The site on GcvH, a glycine cleavage system protein from an unclassified Caballeronia, posed a problem of mixed chemistry. Small and aliphatic residues lay beside hydroxyl groups, exposed backbone and carboxylates, so an antibody Fv had to cover nonpolar surface without leaving polar groups buried and unpaired. All structures and binding outcomes described here were computational estimates, and none was measured.

Target sequence: MDFPQELRYTASHEWIRVEPDGIAAIGLTSHAGEALGDIVFVELPNVGADVTAGLACALVESVKAASDIYAPLTGKVTAINETVKNSPDTMMEAPYENWLFKISFDGEQQLAPLLSADDYAHGLE

Starting Fv: VH: QVQLQQSGPEDVKPGASVKISCKASGYSVTNDLHIWNWVKQSPGKGLEWLAHIFNFGPTTYNPSLKSRATLTVDKSSSTVYLELRSLTSEDSSVYYCAREVILGFSFILQYWGQGTTVTVSS VL: DIVMTQTPSSLPVSLGDQASISCRSSQSLSNSVVKNQLEWYLQKPGQSPKLLIYKASNRASGVPDRFSGSGSGTDFTLKISRVEAEDLGIYYCFQRFSVPLTFGAGTKLELK

Backbone model:
Amino acid sequence: MDFPQELRYTASHEWIRVEPDGIAAIGLTSHAGEALGDIVFVELPNVGADVTAGLACALVESVKAASDIYAPLTGKVTAINETVKNSPDTMMEAPYENWLFKISFDGEQQLAPLLSADDYAHGLE
Amino acid sequence: QVQLQQSGPEDVKPGASVKISCKASGYSVTNDLHIWNWVKQSPGKGLEWLAHIFNFGPTTYNPSLKSRATLTVDKSSSTVYLELRSLTSEDSSVYYCAREVILGFSFILQYWGQGTTVTVSS
Amino acid sequence: DIVMTQTPSSLPVSLGDQASISCRSSQSLSNSVVKNQLEWYLQKPGQSPKLLIYKASNRASGVPDRFSGSGSGTDFTLKISRVEAEDLGIYYCFQRFSVPLTFGAGTKLELK
Repeated sequence: MDFPQELRYTASHEWIRVEPDGIAAIGLTSHAGEALGDIVFVELPNVGADVTAGLACALVESVKAASDIYAPLTGKVTAINETVKNSPDTMMEAPYENWLFKISFDGEQQLAPLLSADDYAHGLE
Repeated sequence: QVQLQQSGPEDVKPGASVKISCKASGYSVTNDLHIWNWVKQSPGKGLEWLAHIFNFGPTTYNPSLKSRATLTVDKSSSTVYLELRSLTSEDSSVYYCAREVILGFSFILQYWGQGTTVTVSS
Repeated sequence: DIVMTQTPSSLPVSLGDQASISCRSSQSLSNSVVKNQLEWYLQKPGQSPKLLIYKASNRASGVPDRFSGSGSGTDFTLKISRVEAEDLGIYYCFQRFSVPLTFGAGTKLELK
């Protein structure tokens, strides 16, 4: 299973794309999609909400299970993906294009501990 | 199984600093992404969450620490450290480290160290 | 800070009794997105805390089914259907909804 090399990853199966101006887009890996199965519902954080790294901030529900999504960075939610919210069953058709929400975060040091694609893949083995 | 081993007891005077270690060991720890927590338990009192460090970067502190604490991690030895500065008698407590595990995509406090007793006395 | 209020502070029981422990939070531990960010821990004398229940009602691995958690929002309950000697100790509720994360003051389950 291939994981985009330009992204950063968490052990809880979130991916992070760093964007300009201290913004990060957050999504779920293809591995999370395989483990969860068919996604039927997502709850995304409110724009303007504060999030704390390591705390739950969103919810994904599949036919098999409900799962929390954990904030990978501490910051403030700046955007949610309304297309994914309205059509969650399509989220895993392109998991690395279908971001869930975006965070404005301070301090690039928050990125240093996130996993590379290789480290994430090795953690799955 | 993962085991957390903390450094031994500390007897110190008011105004001093201490640095407590918590080392993870075990047969099957392949994931470097963890949440490490520190929890304080005063004699005869309950538990107080102090801080967590997400993997090796973002740290969140209980404001009650008043910037007197620093968490650091040594990746090569799988060891986390809690440094407490400007100690007073109110800091006399048992300090636990705890490492969160992913359980069905949920983080929980599952692995706990044995505790480190810090005694601050004049 | 979210204040976690446990009642009772001490709960004397006989072995085989049902026990019920209450935890009330000063704010909801759910919002439109995340639900029931509450955990229960047991600390036996001389030991580190041990997780019993997460997300209000899910038993952790290896926890007997005589333990059950319920509740939502601000009101949560831990029940033990038939108390055994190994269940004695101090029970703590814990919220992970917002920083600082906070514990209740504890409920001591002890023999009469």

Numbering is sequential along each chain. Binder residues are marked VH or VL, and unmarked residues belong to the target. Each design was made from, and compared with, the best one so far, termed the reference. Initially this was the starting Fv, in which CDR-H2 lay against A53, CDR-H3 reached L36 and Y70, and CDR-L1 covered E43 and C57.

## Design 1

VH G57E and VH G104N replaced a CDR-H2 glycine that grazed Q109 and P113 and a CDR-H3 glycine with no steady contact. In the prediction, the pair seemed to hurt binding. VH E57 rested against P113 and VH N104 brushed A66, but neither found a polar partner to offset the probable cost of desolvation.

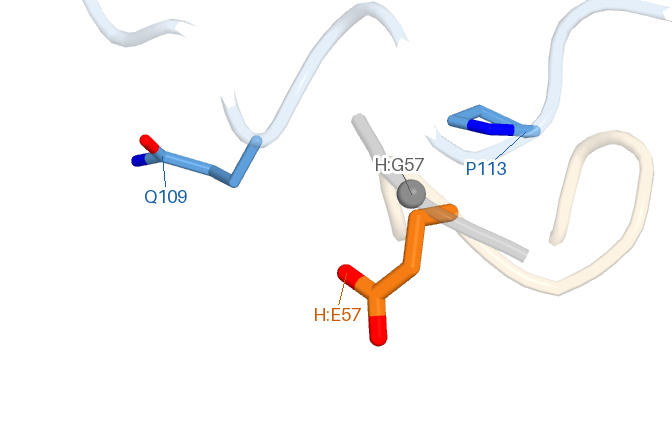
VH G57E near Q109 and P113, with the old side chain gray, the new one orange and target residues blue. These views use one predicted model apiece and draw its polar contacts as dashes; the description keeps to bonds found in a majority of the models.

## Design 2

VH G104N was combined with VH P58Y, which removed a CDR-H2 proline in contact with A53, Q110 and P113. The model suggested a far lower affinity than before. No reliable pose emerged. Tyrosine is bulkier than proline and frees the backbone, which may have unsettled the loop, although the glycine mutation could also have contributed.

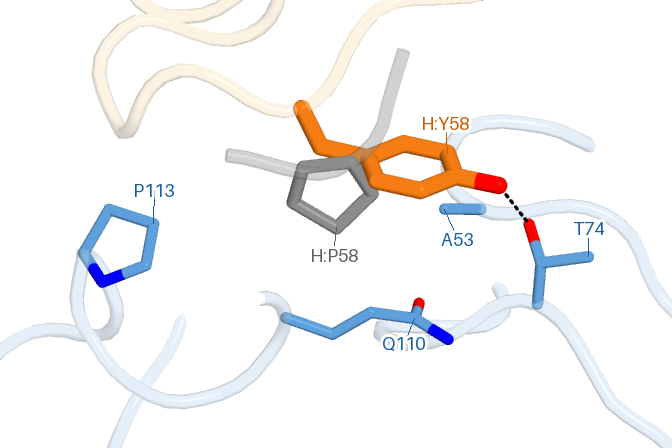
VH P58Y with A53, T74, Q110 and P113.

## Design 3

VH L33T altered a CDR-H1 leucine lying against T10, A11 and L115, while VL S32N altered a CDR-L1 serine at the fringe of E43 and N46. Under this variant, interaction with the target was predicted to be favoured, and it became the reference. VH T33 hydrogen-bonded to both the backbone and side chain of S12, whereas VL N32 stayed peripheral. A small hydroxyl-bearing residue plausibly suited this polar loop, though its effect was not isolated.

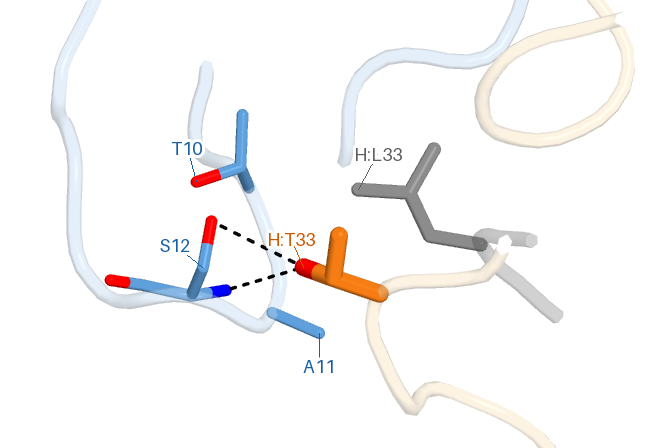
VH L33T with T10, A11 and S12, the earlier binder superposed on the variant's pose.

## Design 4

VH G104N and VL N36S, both at positions without steady contacts, accompanied VL V33I, where valine met E43, L44 and A58. Against the reference, the modelled design likely lost heavily on binding. VL I33 added P45, and the other two remained detached. Elsewhere, VH T33 lost its bond to the S12 backbone and contacts with A53 and G54 lapsed, while CDR-H3 gained contacts at S12 and Y70. This suggested a shifted fit that no single mutation explained.

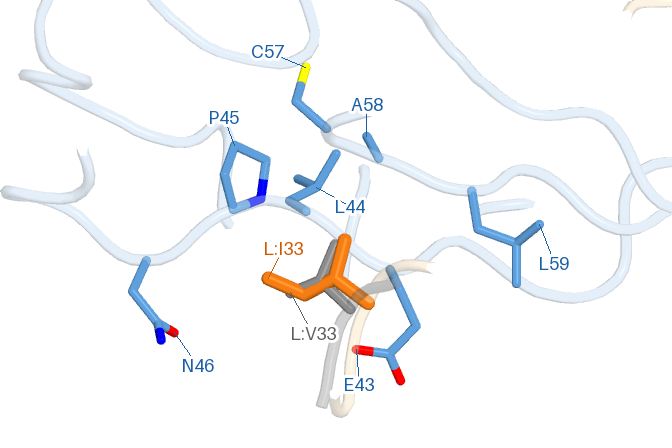
VL V33I with E43, L44, P45 and A58.

## Design 5

VH P58Y, replacing the proline beside A53 and Q110, was paired with VL N32S, at a residue skimming E43 and N46. The pair was expected to weaken the complex greatly. The binder could not be placed with confidence. Since serine at VL 32 had been compatible with the starting pose, losing the proline was the likelier cause.

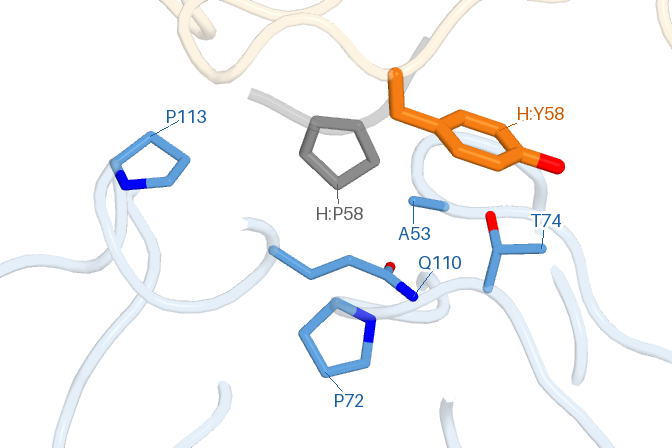
VH P58Y with A53, P72, Q110 and P113.

## Design 6

VH G57E, at the glycine grazing P113, was joined by VL V33I, at the valine against E43, L44 and A58. These mutations seemed, by computation, to hurt binding severely. No dependable pose was obtained, so contacts could not explain the result. Each mutation had already appeared in a poorer design, but never alone.

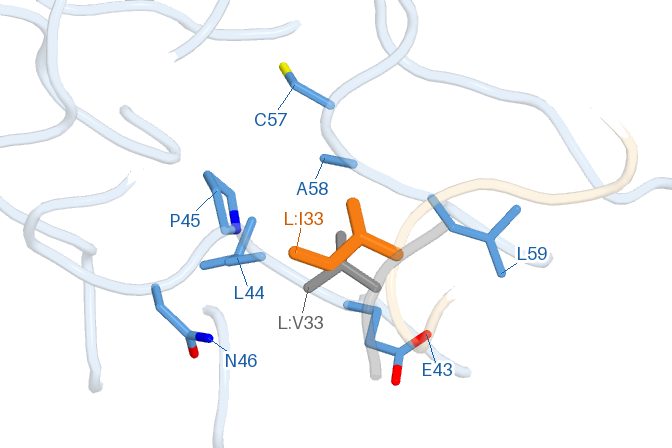
VL V33I with E43, L44, C57 and A58.

## Design 7

In CDR-H2, VH F54V removed a ring touching A53, G54 and P72, and VH F56I removed one that only brushed P113. VL V33Y replaced the valine against E43, L44 and A58. The model suggested a higher affinity than before, and all three were carried forward.

VL Y33 spread across E43, L44, P45 and C57, VH V54 retained only A53, and VH I56 stayed marginal. VH F107 gained contact with S12 and a backbone hydrogen bond to Y70, while VH T33 lost its bond to the S12 backbone. The broad tyrosine ring may have covered this strand-and-loop surface better than valine, but the credit could not be divided.

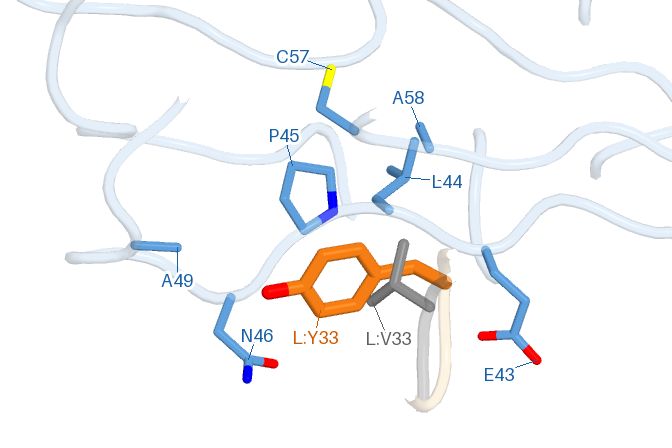
VL V33Y with E43, L44, P45 and C57.

## Design 8

VH G57E and VL N32S changed residues that lightly touched Q110 and P113, and E43, respectively. Under this variant, the computed interaction was disfavoured. VH E57 leaned on Q109, VL S32 remained marginal, and VH F105 lost A35. Again the carboxylate formed no salt bridge, and it may have cost the loop a conformation accessible to glycine.

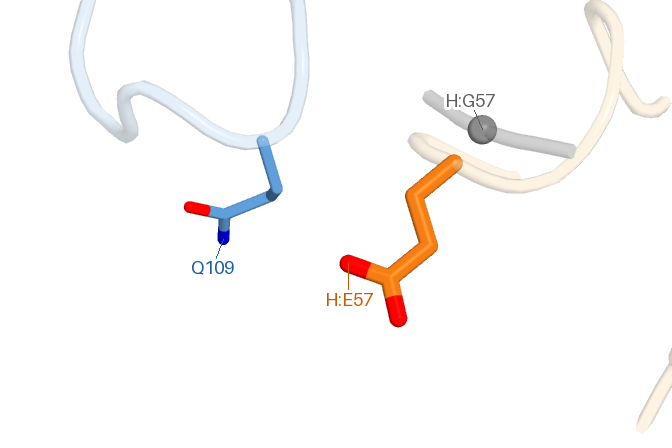
VH G57E beside Q109.

## Design 9

VH P58Y again replaced the proline against A53 and Q110, now with VH L103P at a CDR-H3 position lacking steady contacts. Against the reference, the design was predicted to lose by a wide margin. VH Y58 met T74 and Q110, and VH P103 made no steady contact. VL Y33 gained a backbone hydrogen bond with L59, but VH T60 lost T52. The tyrosine may have displaced CDR-H2 from the T52–A53 loop, or the new proline may have distorted CDR-H3.

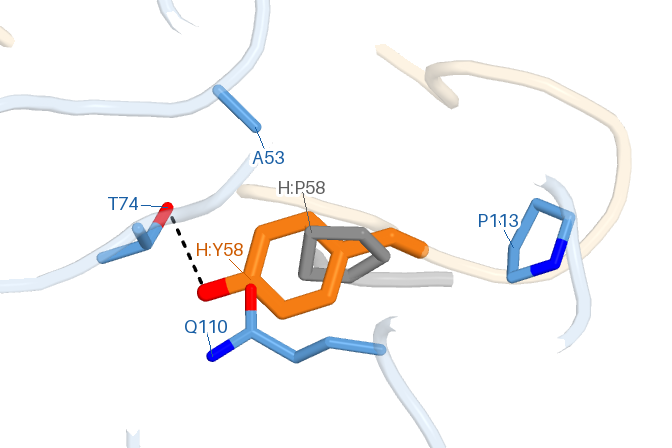
VH P58Y with A53, T74 and Q110.

## Design 10

VH G57E and VH P58Y replaced the glycine and proline facing Q110, while VL Y33I removed the ring covering E43, L44, P45 and C57. The combination was expected to weaken the complex substantially. It yielded no trustworthy pose, perhaps because two separate parts of the interface were disturbed at once.

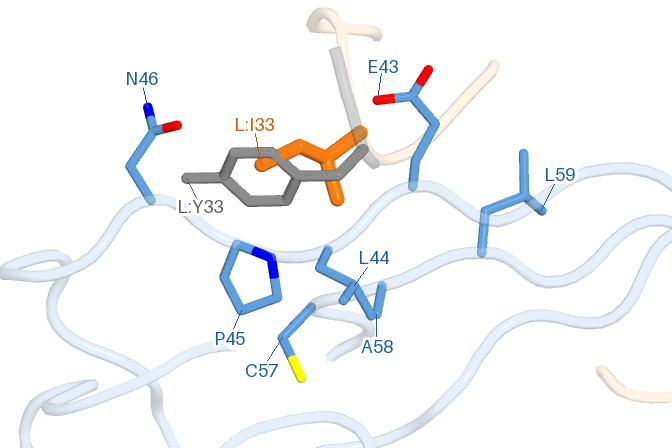
VL Y33I with E43, L44, P45 and C57.

## Design 11

VH T33L, VH I56F and VL Y33V restored starting residues. The outgoing threonine touched A11, the isoleucine skirted A112 and P113, and the tyrosine covered E43, L44, P45 and C57. In the prediction, the reversions seemed to hurt binding badly. VH L33 met A11 and L115, VH F56 stayed marginal, and VL V33 exchanged P45 and C57 for A58. VH N55 also lost P113. At least one of the replaced residues therefore appeared to matter.

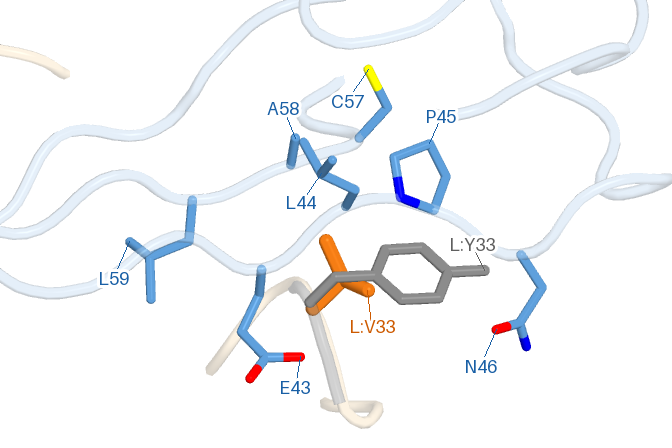
VL Y33V with E43, P45, C57 and A58.

## Design 12

VH G104N, at the detached glycine, was combined with VL Y33I, at the tyrosine spanning E43, L44, P45 and C57. The model suggested a much lower affinity than before. VH N104 brushed A66, VL I33 traded C57 for A58, and VL K55 no longer packed against D68. A branched aliphatic residue may have been a poor substitute for the flat ring, although VH G104N had also accompanied every loss in which it was tested.

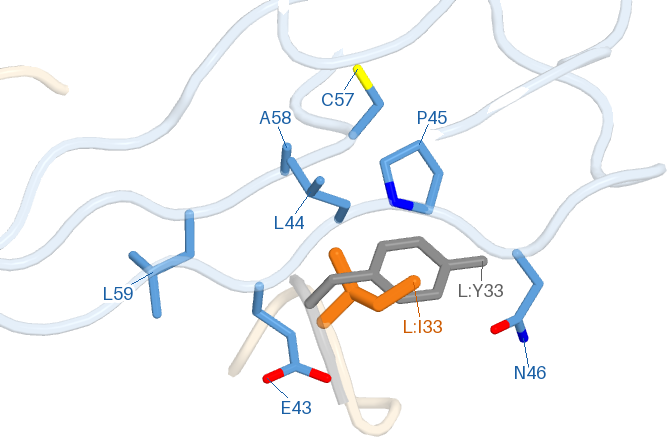
VL Y33I with P45, C57, A58 and L59.

## Design 13

VL K55A removed the CDR-L2 lysine that formed a salt bridge with D68. With it came VH D32S, at a position without steady contacts, and VL V99T, at a CDR-L3 residue grazing T52 and L55. Under this variant, interaction was predicted to be strongly disfavoured. No pose was credible. Depriving D68 of its countercharge was a plausible cause, though not an isolated one.

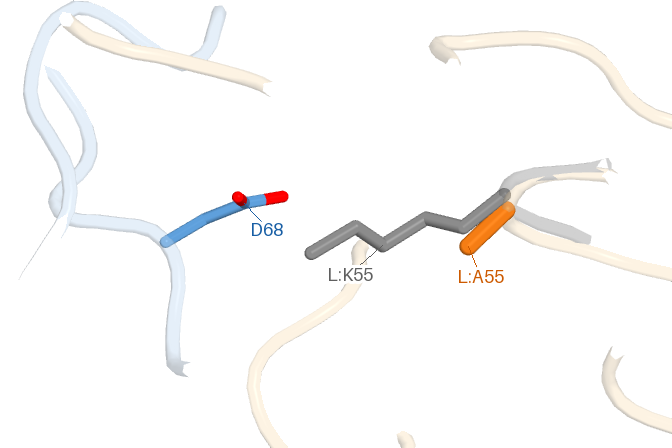
VL K55A beside D68, the variant superposed on the earlier design's pose.

## Design 14

VL N32D changed the asparagine at the edge of E43, and VL R96E changed a CDR-L3 arginine just reaching G54 and L55. Against the reference, the modelled pair likely lost heavily on binding. The complex could not be modelled confidently. Both mutations made the binder more negative, which probably suited a surface bearing E43 and D68 poorly.

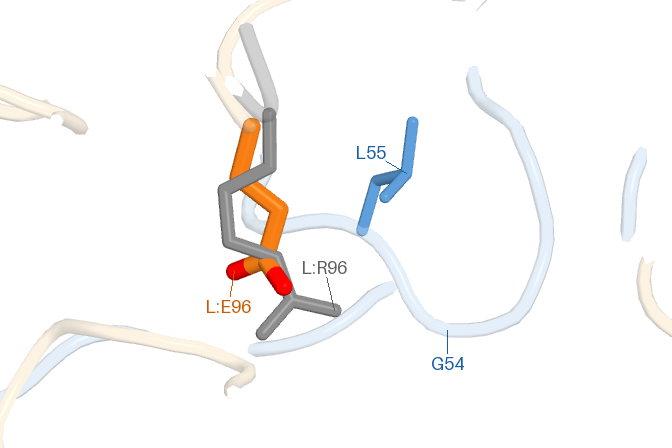
VL R96E near G54 and L55, the variant superposed on the earlier design's pose.

## Design 15

VH V54I enlarged the valine against A53, and VH S106F replaced a CDR-H3 serine that skimmed D68 and Y70. The pair was expected to strengthen the complex greatly, and it became the reference. VH I54 kept A53, while VH F106 lay against S67 and D68. VL K55 ceased to pack against D68 but kept its salt bridge. The ring probably covered strand surface that serine had left open, although the isoleucine may have shared in the gain.

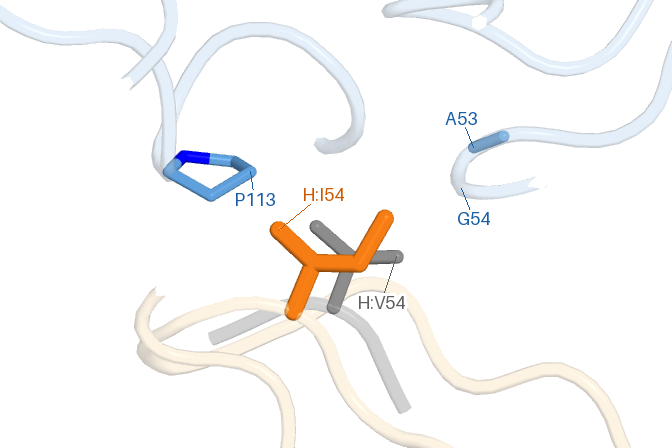
VH V54I with A53, G54 and P113.

## Requirements of the site

Design 15 was the best overall, with a confidently modelled interface and predicted binding far better than at the start. It carried VH L33T, F54I, F56I and S106F, together with VL S32N and V33Y.

Final Fv: VH: QVQLQQSGPEDVKPGASVKISCKASGYSVTNDTHIWNWVKQSPGKGLEWLAHIINIGPTTYNPSLKSRATLTVDKSSSTVYLELRSLTSEDSSVYYCAREVILGFFFILQYWGQGTTVTVSS VL: DIVMTQTPSSLPVSLGDQASISCRSSQSLSNNYVKNQLEWYLQKPGQSPKLLIYKASNRASGVPDRFSGSGSGTDFTLKISRVEAEDLGIYYCFQRFSVPLTFGAGTKLELK

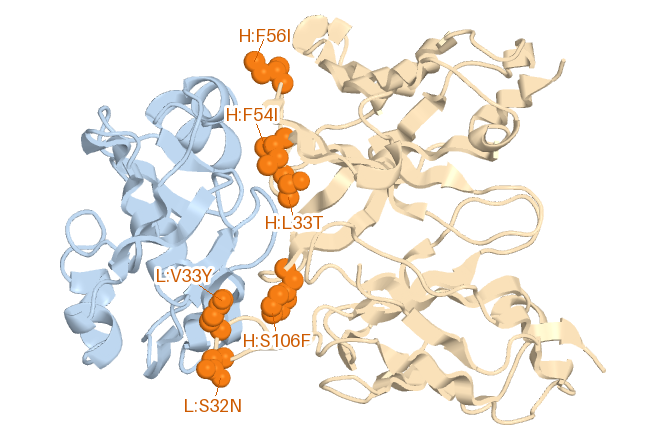
The final complex, with the target pale blue, the binder pale orange and side chains differing from the start as orange spheres.

The predictions favoured an aromatic CDR-H3, with VH F105 against A35, L36, A65 and S67, VH F106 over S67 and D68, and VH F107 against S12 and Y70. They also favoured tyrosine at VL 33 across E43, L44, P45 and C57, and aliphatic residues at VH 54 and VL 101 against A53 and L55, respectively. Polar anchors came from VL K55 and VL Q37 at D68, and from VH H52 and VH N55 at the backbones of A53 and P113. Threonine at VH 33 was retained, although its hydrogen bonds did not persist.

Because mutations were always combined, these preferences remained inferences. The predictions argued against replacing the glycines at VH 57 and VH 104 with glutamate and asparagine, exchanging VH P58 for tyrosine, placing isoleucine or valine at VL 33, removing the lysine that paired with D68, and adding negative charge opposite this acidic surface.